Side-chain preferences of a minibinder against a GIY-YIG domain-containing protein

The target was a GIY-YIG domain-containing protein.

Target sequence: MKLYFVYILRCADNSYYTGVTNNLEERFRQHQEGYDTSAYTFSRRPVELVYYANFNDINQAIAFEKQVKGWSRKKKEALINEDWGKIKELSVCRNESHFKNNGNNLSE

Starting binder sequence: MTLEEKFEKLLIKAFKNRGVDLSKPKGKEYLNTALKFLVKYTKKGYSLDEILQELSKGGLSDESLQTINNTIDDIEDEIEEVIKEYFKEQ

This is the structural model for those sequences.
């Protein structure tokens, strides 16, 4: 069974980067090392992994990643703090059974 | 000022604050795309949250989407006020 991860990085300029990958540790390392000079994170390093969720279905991971990329900063911060009540208050609630309510920092 | 002029003024300042060179093709692309989405969907009655969701569907590169989205986030309150004022005048 293959897992897919939707993740959020906090960048050095206090912006947020949302991504999806099948190897979270390697992708985080790539962001920190500056894997691509045209990447959003390249000029905004160092980055911090502040949220992730895993999925069994790549299509659901991609859908969630696209949804989160479109969220405001306030909603992204609510997700990072796992405050689903606040997310509902700020937007239309999305109830998807395969995403995790309890995102984890890598340091956990 | 028109809706377009209000958004453009805010966006120019926000992109410059993030170090985007608006004299270059990429910077012009960011500004024009952000402005197009804000004006189009505000006139359709969309909230800022709905406009940002439309932007995320728009086929932009990952880098462009994240740059535009974070820039709009920096001025979220000001953008929402422009939207509210427009709705009150309709």

All structures were generated by a model, and the effects on binding were predicted from them, not measured.

Round 1. Q66H changed a glutamine in the binder's fourth helix that lay against target Tyr17, Tyr40 and Lys69 and hydrogen-bonded to the backbone of Thr18. Predicted affinity rose sharply, and the variant became the reference, the design on which further mutations were made. His66 kept the same partners, while the backbone of binder Asn70 gained a hydrogen bond to target Arg73. A flat, fairly rigid ring may suit the tyrosines better than a flexible amide.

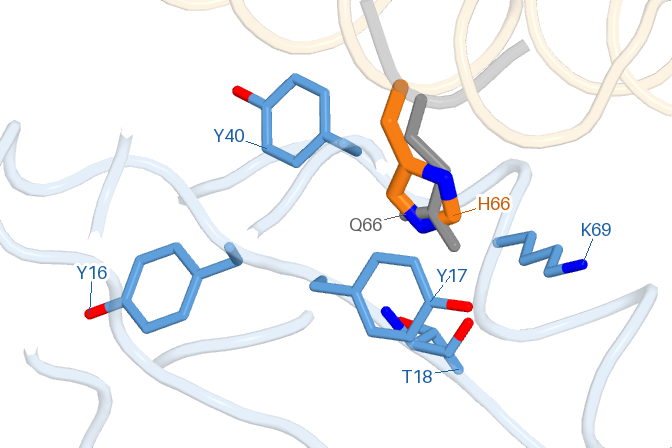
Q66H near target Tyr17, Thr18, Tyr40 and Lys69, with the old side chain in gray, the new one in orange and target residues in blue. Here and below, any dashes link polar atoms that lie close in one sampled model; only those that persist from model to model count as bonds in the text.

Round 2. N70V, a helical turn further on, replaced an asparagine that touched target Ser15 and hydrogen-bonded to Tyr40 and the Tyr16 backbone, besides its link to Arg73. The variant came out far behind the reference in the prediction. It could not be placed confidently on the target. Valine's side chain cannot form hydrogen bonds, which probably mattered in this polar spot.

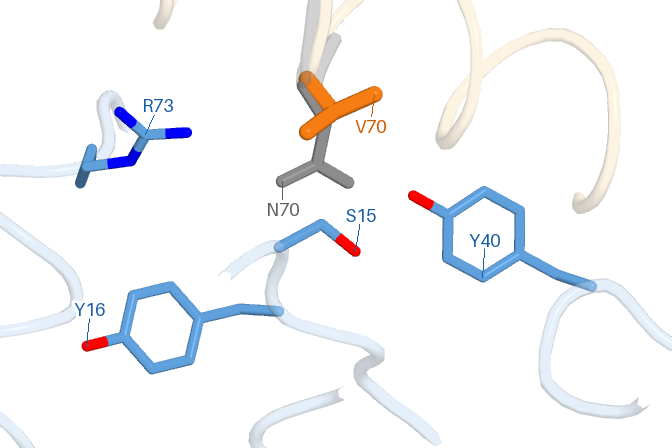
N70V beside target Ser15, Tyr16, Tyr40 and Arg73.

Round 3. N70K put a long, positive side chain where asparagine had met target Ser15, Tyr16, Tyr40 and Arg73. The calculation strongly disfavored it. Again no reliable binding arrangement emerged. Polarity alone was apparently not enough: lysine may have been too long, or repelled by target Arg73.

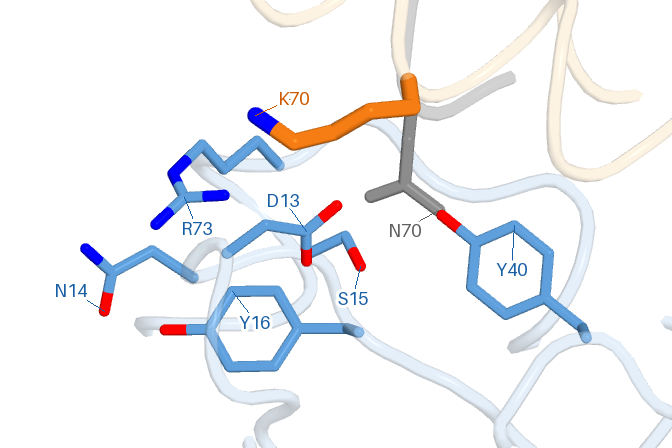
N70K with target Asp13, Ser15, Tyr16, Tyr40 and Arg73.

Round 4. R18L altered the binder's first helix, where Arg18 formed a salt bridge with target Asp13 and a hydrogen bond to its backbone, but also sat near the like charge of target Arg73. Predicted affinity fell steeply. Leu18 found no lasting partner, and the backbone bond from binder Asn70 to Arg73 disappeared. The pairing with Asp13 seemed to be worth more than any relief from repulsion.

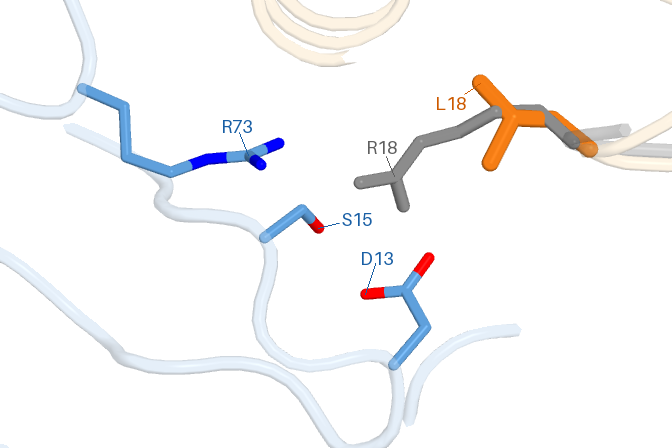
R18L and target Asp13, Ser15 and Arg73.

Round 5. D49I, in the binder's third helix, exchanged an aspartate that was salt-bridged to target Lys75 for a branched hydrocarbon. This design finished far behind in the prediction. Its position on the target was uncertain, so no new contacts could be read, but losing the negative charge opposite Lys75 was a plausible cause.

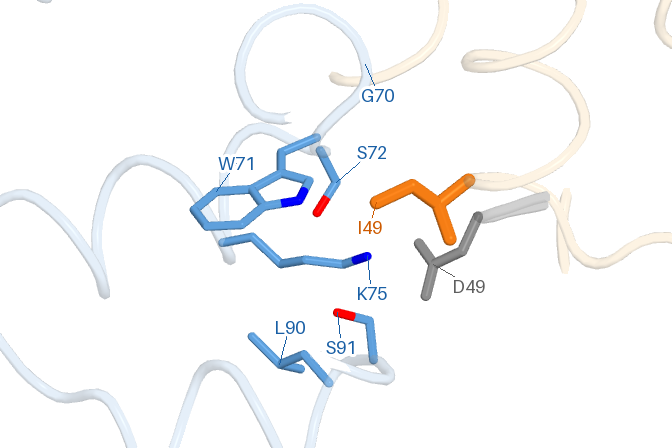
D49I laid onto the reference's pose, near target Trp71, Ser72 and Lys75.

Round 6. E63H replaced a glutamate in the binder's fourth helix that rested against target Tyr40. The calculation favored the mutation, and it joined Q66H in the reference. His63 leaned on the same tyrosine, so the contacts did not explain the gain. A ring may simply make a better neighbor for an aromatic side chain than a carboxylate, which prefers water.

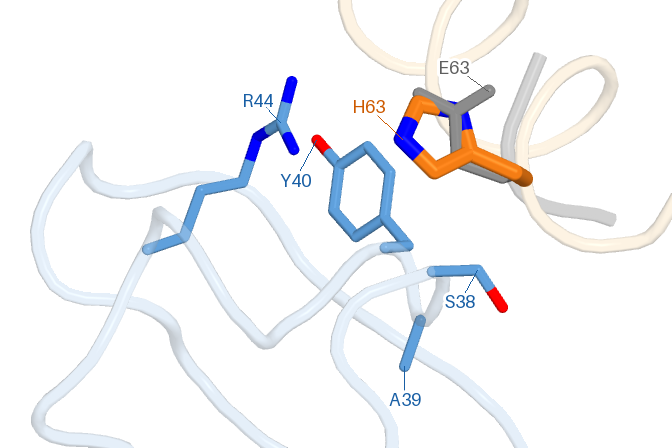
E63H next to target Ser38, Ala39, Tyr40 and Arg44.

Round 7. D73G removed the side chain of binder Asp73, a fourth-helix residue that lay against target Arg73 and hydrogen-bonded to its backbone. A large drop in predicted affinity followed. The model gave no dependable placement for this binder. The missing aspartate contacts were a likely cause, perhaps compounded by glycine's tendency to loosen helices.

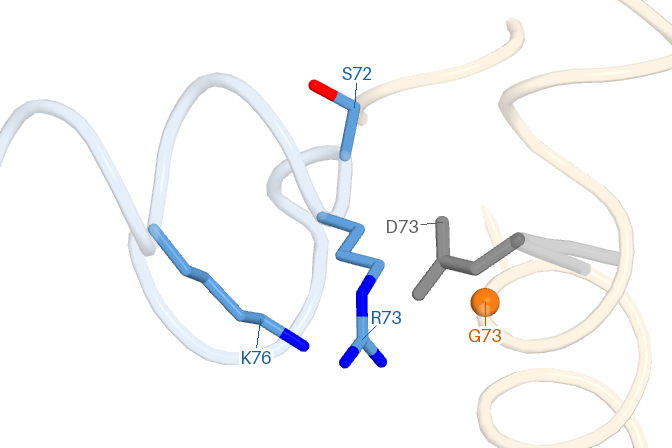
D73G with target Ser72, Arg73 and Lys76.

Round 8. D49L put leucine in place of the binder aspartate that paired with target Lys75. It was heavily disfavored by the calculation. As with isoleucine, the complex could not be modelled with confidence. Leucine is comfortable in helices, so the shared result pointed more toward the lost charge than toward a strained helix.

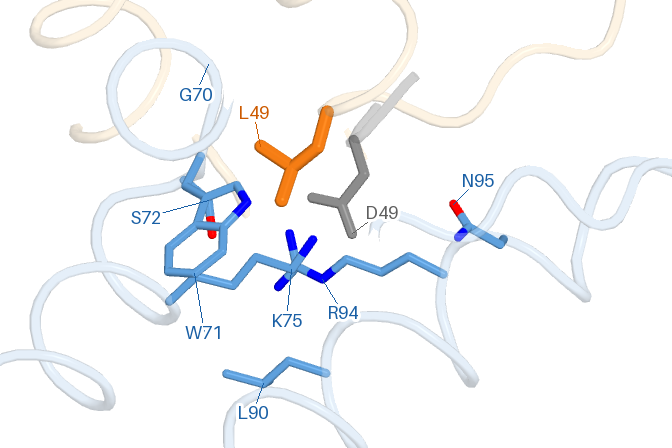
D49L overlaid on the reference's pose, with target Ser72, Lys75 and Leu90.

Round 9. N70S shortened the binder asparagine that contacted target Ser15, Tyr16, Tyr40 and Arg73. The variant came out about level in the prediction, and the reference kept asparagine. Ser70 retained only the hydrogen bond to Tyr40. This suggested that a small polar group able to reach Tyr40 supplied much of what the position needed.

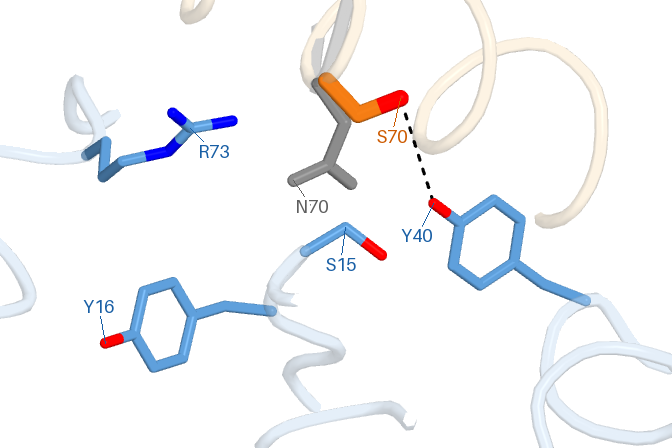
N70S among target Ser15, Tyr16, Tyr40 and Arg73.

Round 10. D73L swapped the binder aspartate that held the backbone of target Arg73 for a nonpolar residue of similar shape. Predicted affinity fell a long way. Leu73 touched target Ser72 instead, and the interface rearranged. Binder Asp49 and Glu76 gained hydrogen bonds to the target backbone at Ser72 and Arg73 respectively, and binder Leu52 moved from Ser72 to Gly70. Meanwhile binder Arg18 and Gln53 lost their bonds to the backbone at Asp13 and Gly70. Together with the glycine result, this implied that the aspartate helped seat the whole binder.

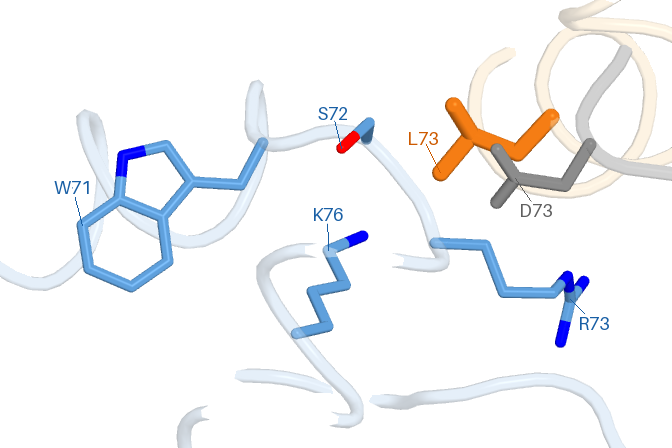
D73L beside target Trp71, Ser72, Arg73 and Lys76.

Round 11. N70M introduced a flexible, nonpolar chain where asparagine had touched target Ser15 and bonded to Tyr16, Tyr40 and Arg73. The prediction put it far behind the reference. Met70 still reached Ser15 but made no hydrogen bonds, and packing alone appeared to be a poor substitute for them.

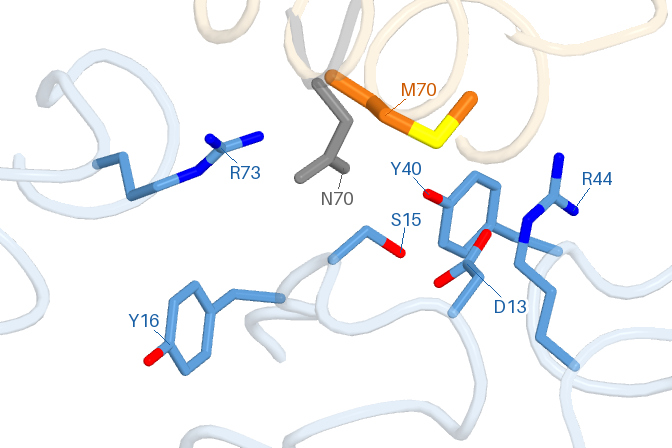
N70M with target Ser15, Tyr16, Tyr40, Arg44 and Arg73.

Round 12. L52V trimmed a leucine in the binder's third helix that sat against target Ser72. Predicted affinity fell. Val52 contacted target Gly70 instead. The shorter side chain probably could not fill the same space, and valine is also less suited to a helix.

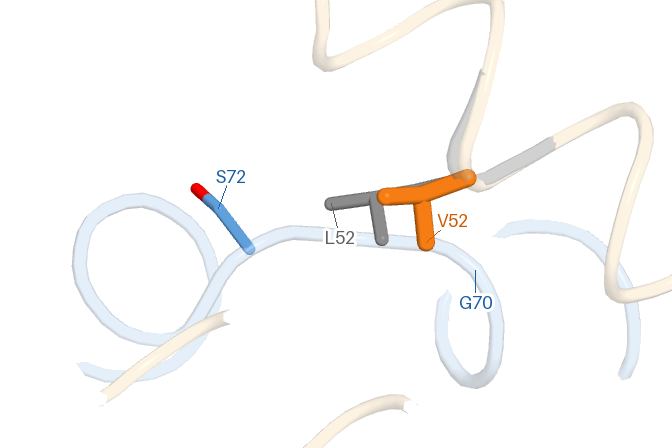
L52V near target Gly70 and Ser72.

Round 13. D62W replaced an aspartate in the binder's fourth helix that touched and hydrogen-bonded to target Tyr17 and formed a salt bridge with Lys69. The calculation disfavored it by a wide margin. Trp62 spread across target Tyr17, Glu65 and Lys69, but without the hydrogen bond or the salt bridge. Broader contact apparently did not repay the loss of these specific polar interactions.

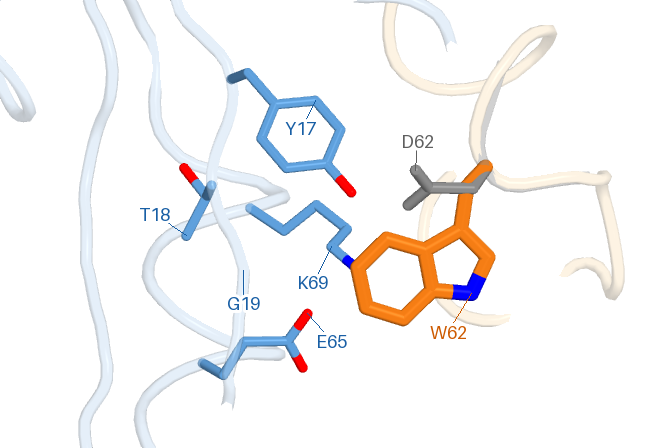
D62W alongside target Tyr17, Glu65 and Lys69.

Round 14. R18F put an aromatic ring in place of the binder arginine that paired with target Asp13. The variant came out behind in the prediction. Phe18 settled against target Ser15 and Tyr40, while the Asp13 interactions and the backbone bond from binder Asn70 to target Arg73 were lost. The new packing may have offered partial compensation that leucine had lacked.

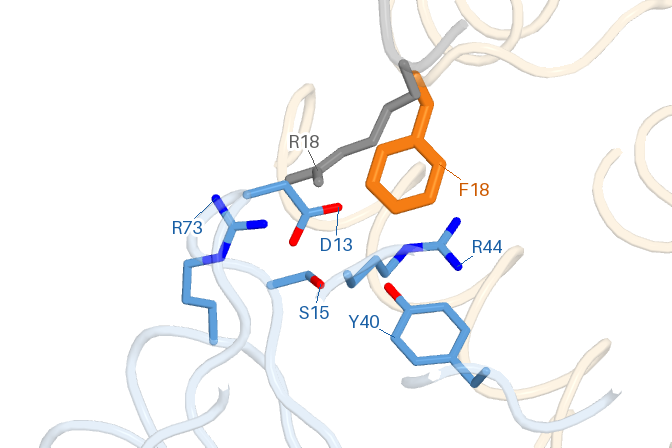
R18F with target Asp13, Ser15, Tyr40 and Arg73.

Round 15. H66N substituted a short amide for the binder histidine that lay among target Tyr17, Tyr40 and Lys69 and bonded to the Thr18 backbone. Predicted affinity dropped sharply. Asn66 touched only Tyr40, and binder Asp62 also lost its packing against Tyr17. Asparagine was probably too short to span this site.

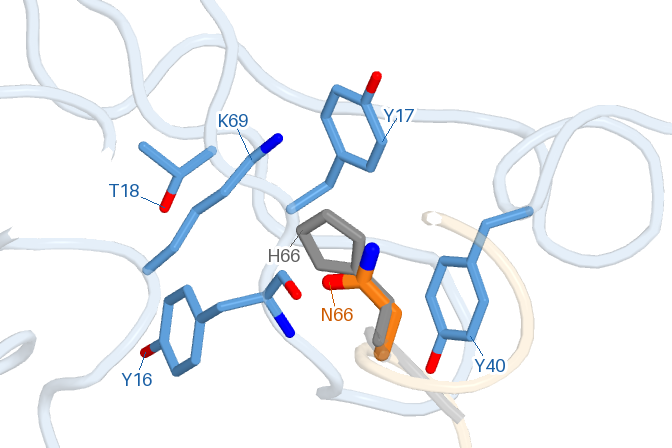
H66N amid target Tyr17, Thr18, Tyr40 and Lys69.

Round 16. D62T placed a small, neutral, polar residue where aspartate had engaged target Tyr17 and Lys69. The mutation was disfavored by the calculation. Thr62 stayed against Tyr17 but formed neither the hydrogen bond nor the salt bridge. As with tryptophan, the carboxylate seemed to be what was missed, and the milder penalty may have reflected threonine's smaller bulk.

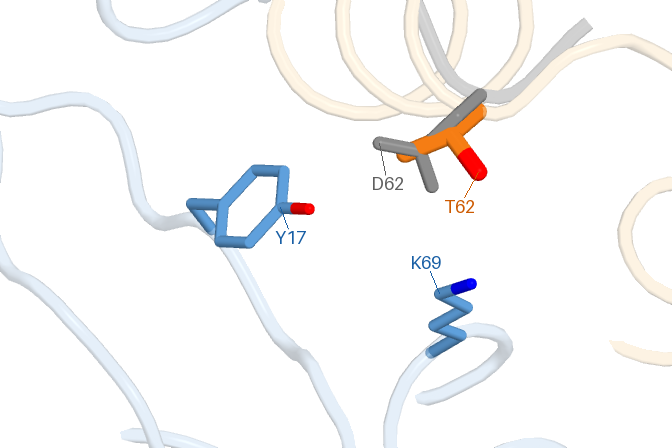
D62T next to target Tyr17 and Lys69.

Round 17. N70Y brought a large ring with a hydroxyl to the position where asparagine met target Ser15, Tyr16, Tyr40 and Arg73. It trailed the reference by a long way in the prediction. Tyr70 pressed against target Ser15, Tyr40 and Arg44 without hydrogen bonding. Unlike serine, it presumably carried its hydroxyl too far from the helix to be useful.

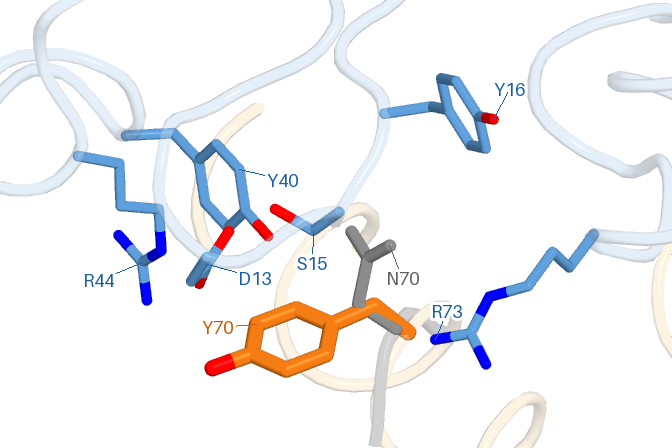
N70Y beside target Ser15, Tyr16, Tyr40, Arg44 and Arg73.

Round 18. H66Q restored the starting glutamine in place of the histidine that contacted target Tyr17, Thr18, Tyr40 and Lys69, this time with binder His63 present. Predicted affinity fell greatly. Gln66 made the same direct contacts, but the backbone bond from binder Asn70 to target Arg73 vanished. This mirrored round 1 and suggested that histidine acted partly by adjusting how the helix sat on the target.

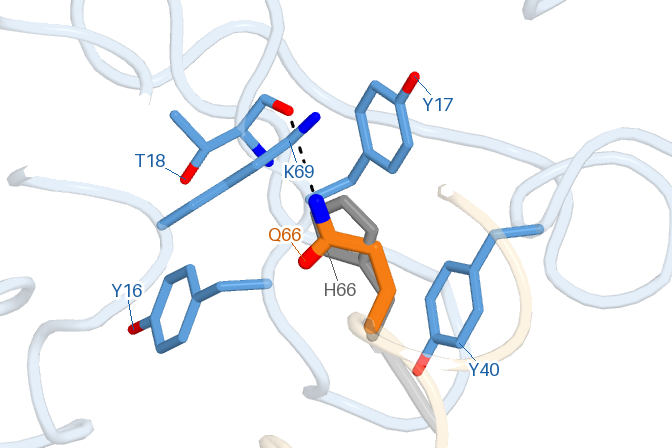
H66Q with target Tyr17, Thr18, Tyr40 and Lys69.

Round 19. D49E lengthened the binder aspartate that was salt-bridged to target Lys75, keeping its charge. The variant came out ahead in the prediction and became the reference. Glu49 lay against Lys75, no longer in a salt bridge, and hydrogen-bonded to the side chain and backbone of target Ser72. The extra reach likely allowed these bonds. Given the isoleucine and leucine results, the site seemed to want a carboxylate with a polar partner, though not necessarily Lys75.

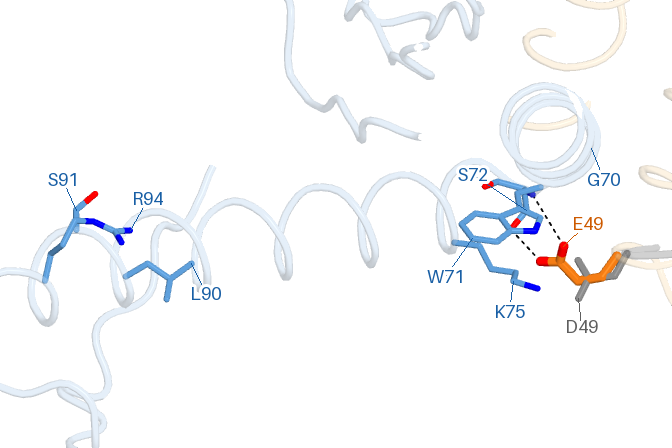
D49E near target Gly70, Trp71, Ser72 and Lys75.

The best design overall carried D49E/E63H/Q66H. Its interface was modelled with confidence, and it came out far ahead of the starting binder in the prediction.

Final binder sequence: MTLEEKFEKLLIKAFKNRGVDLSKPKGKEYLNTALKFLVKYTKKGYSLEEILQELSKGGLSDHSLHTINNTIDDIEDEIEEVIKEYFKEQ

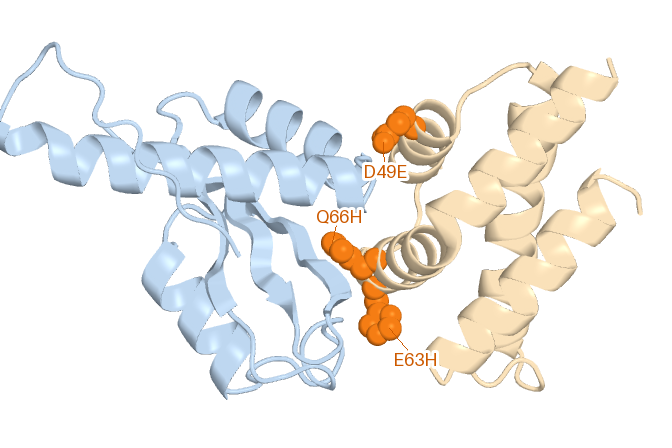
The whole final complex, with the target in pale blue, the binder in pale orange and the side chains that differ from the start as orange spheres.

Against this target, the predictions favored a largely polar interface carried by the binder's fourth helix, with hydrogen bonds reaching the target's backbone. Histidine was strongly preferred to either amide at binder position 66, among target Tyr17, Tyr40 and Lys69, and it was preferred to glutamate at position 63, against Tyr40. Position 70 called for a small hydrogen-bonding residue, asparagine or serine. Aspartate was the best residue tried at position 62, facing target Tyr17 and Lys69, and at position 73, facing the backbone of target Arg73.

On the binder's other helices, the calculation favored arginine at position 18 for target Asp13, glutamate at 49 for target Ser72 and Lys75, and leucine over valine at 52. The changes it disfavored were hydrophobic replacements for the polar anchors, long or bulky residues at 70, glycine at 73, and loss of the carboxylate at 62. New packing never made up for the polar bonds it displaced, and predicted affinity rose only with side chains that stayed polar while changing shape or reach.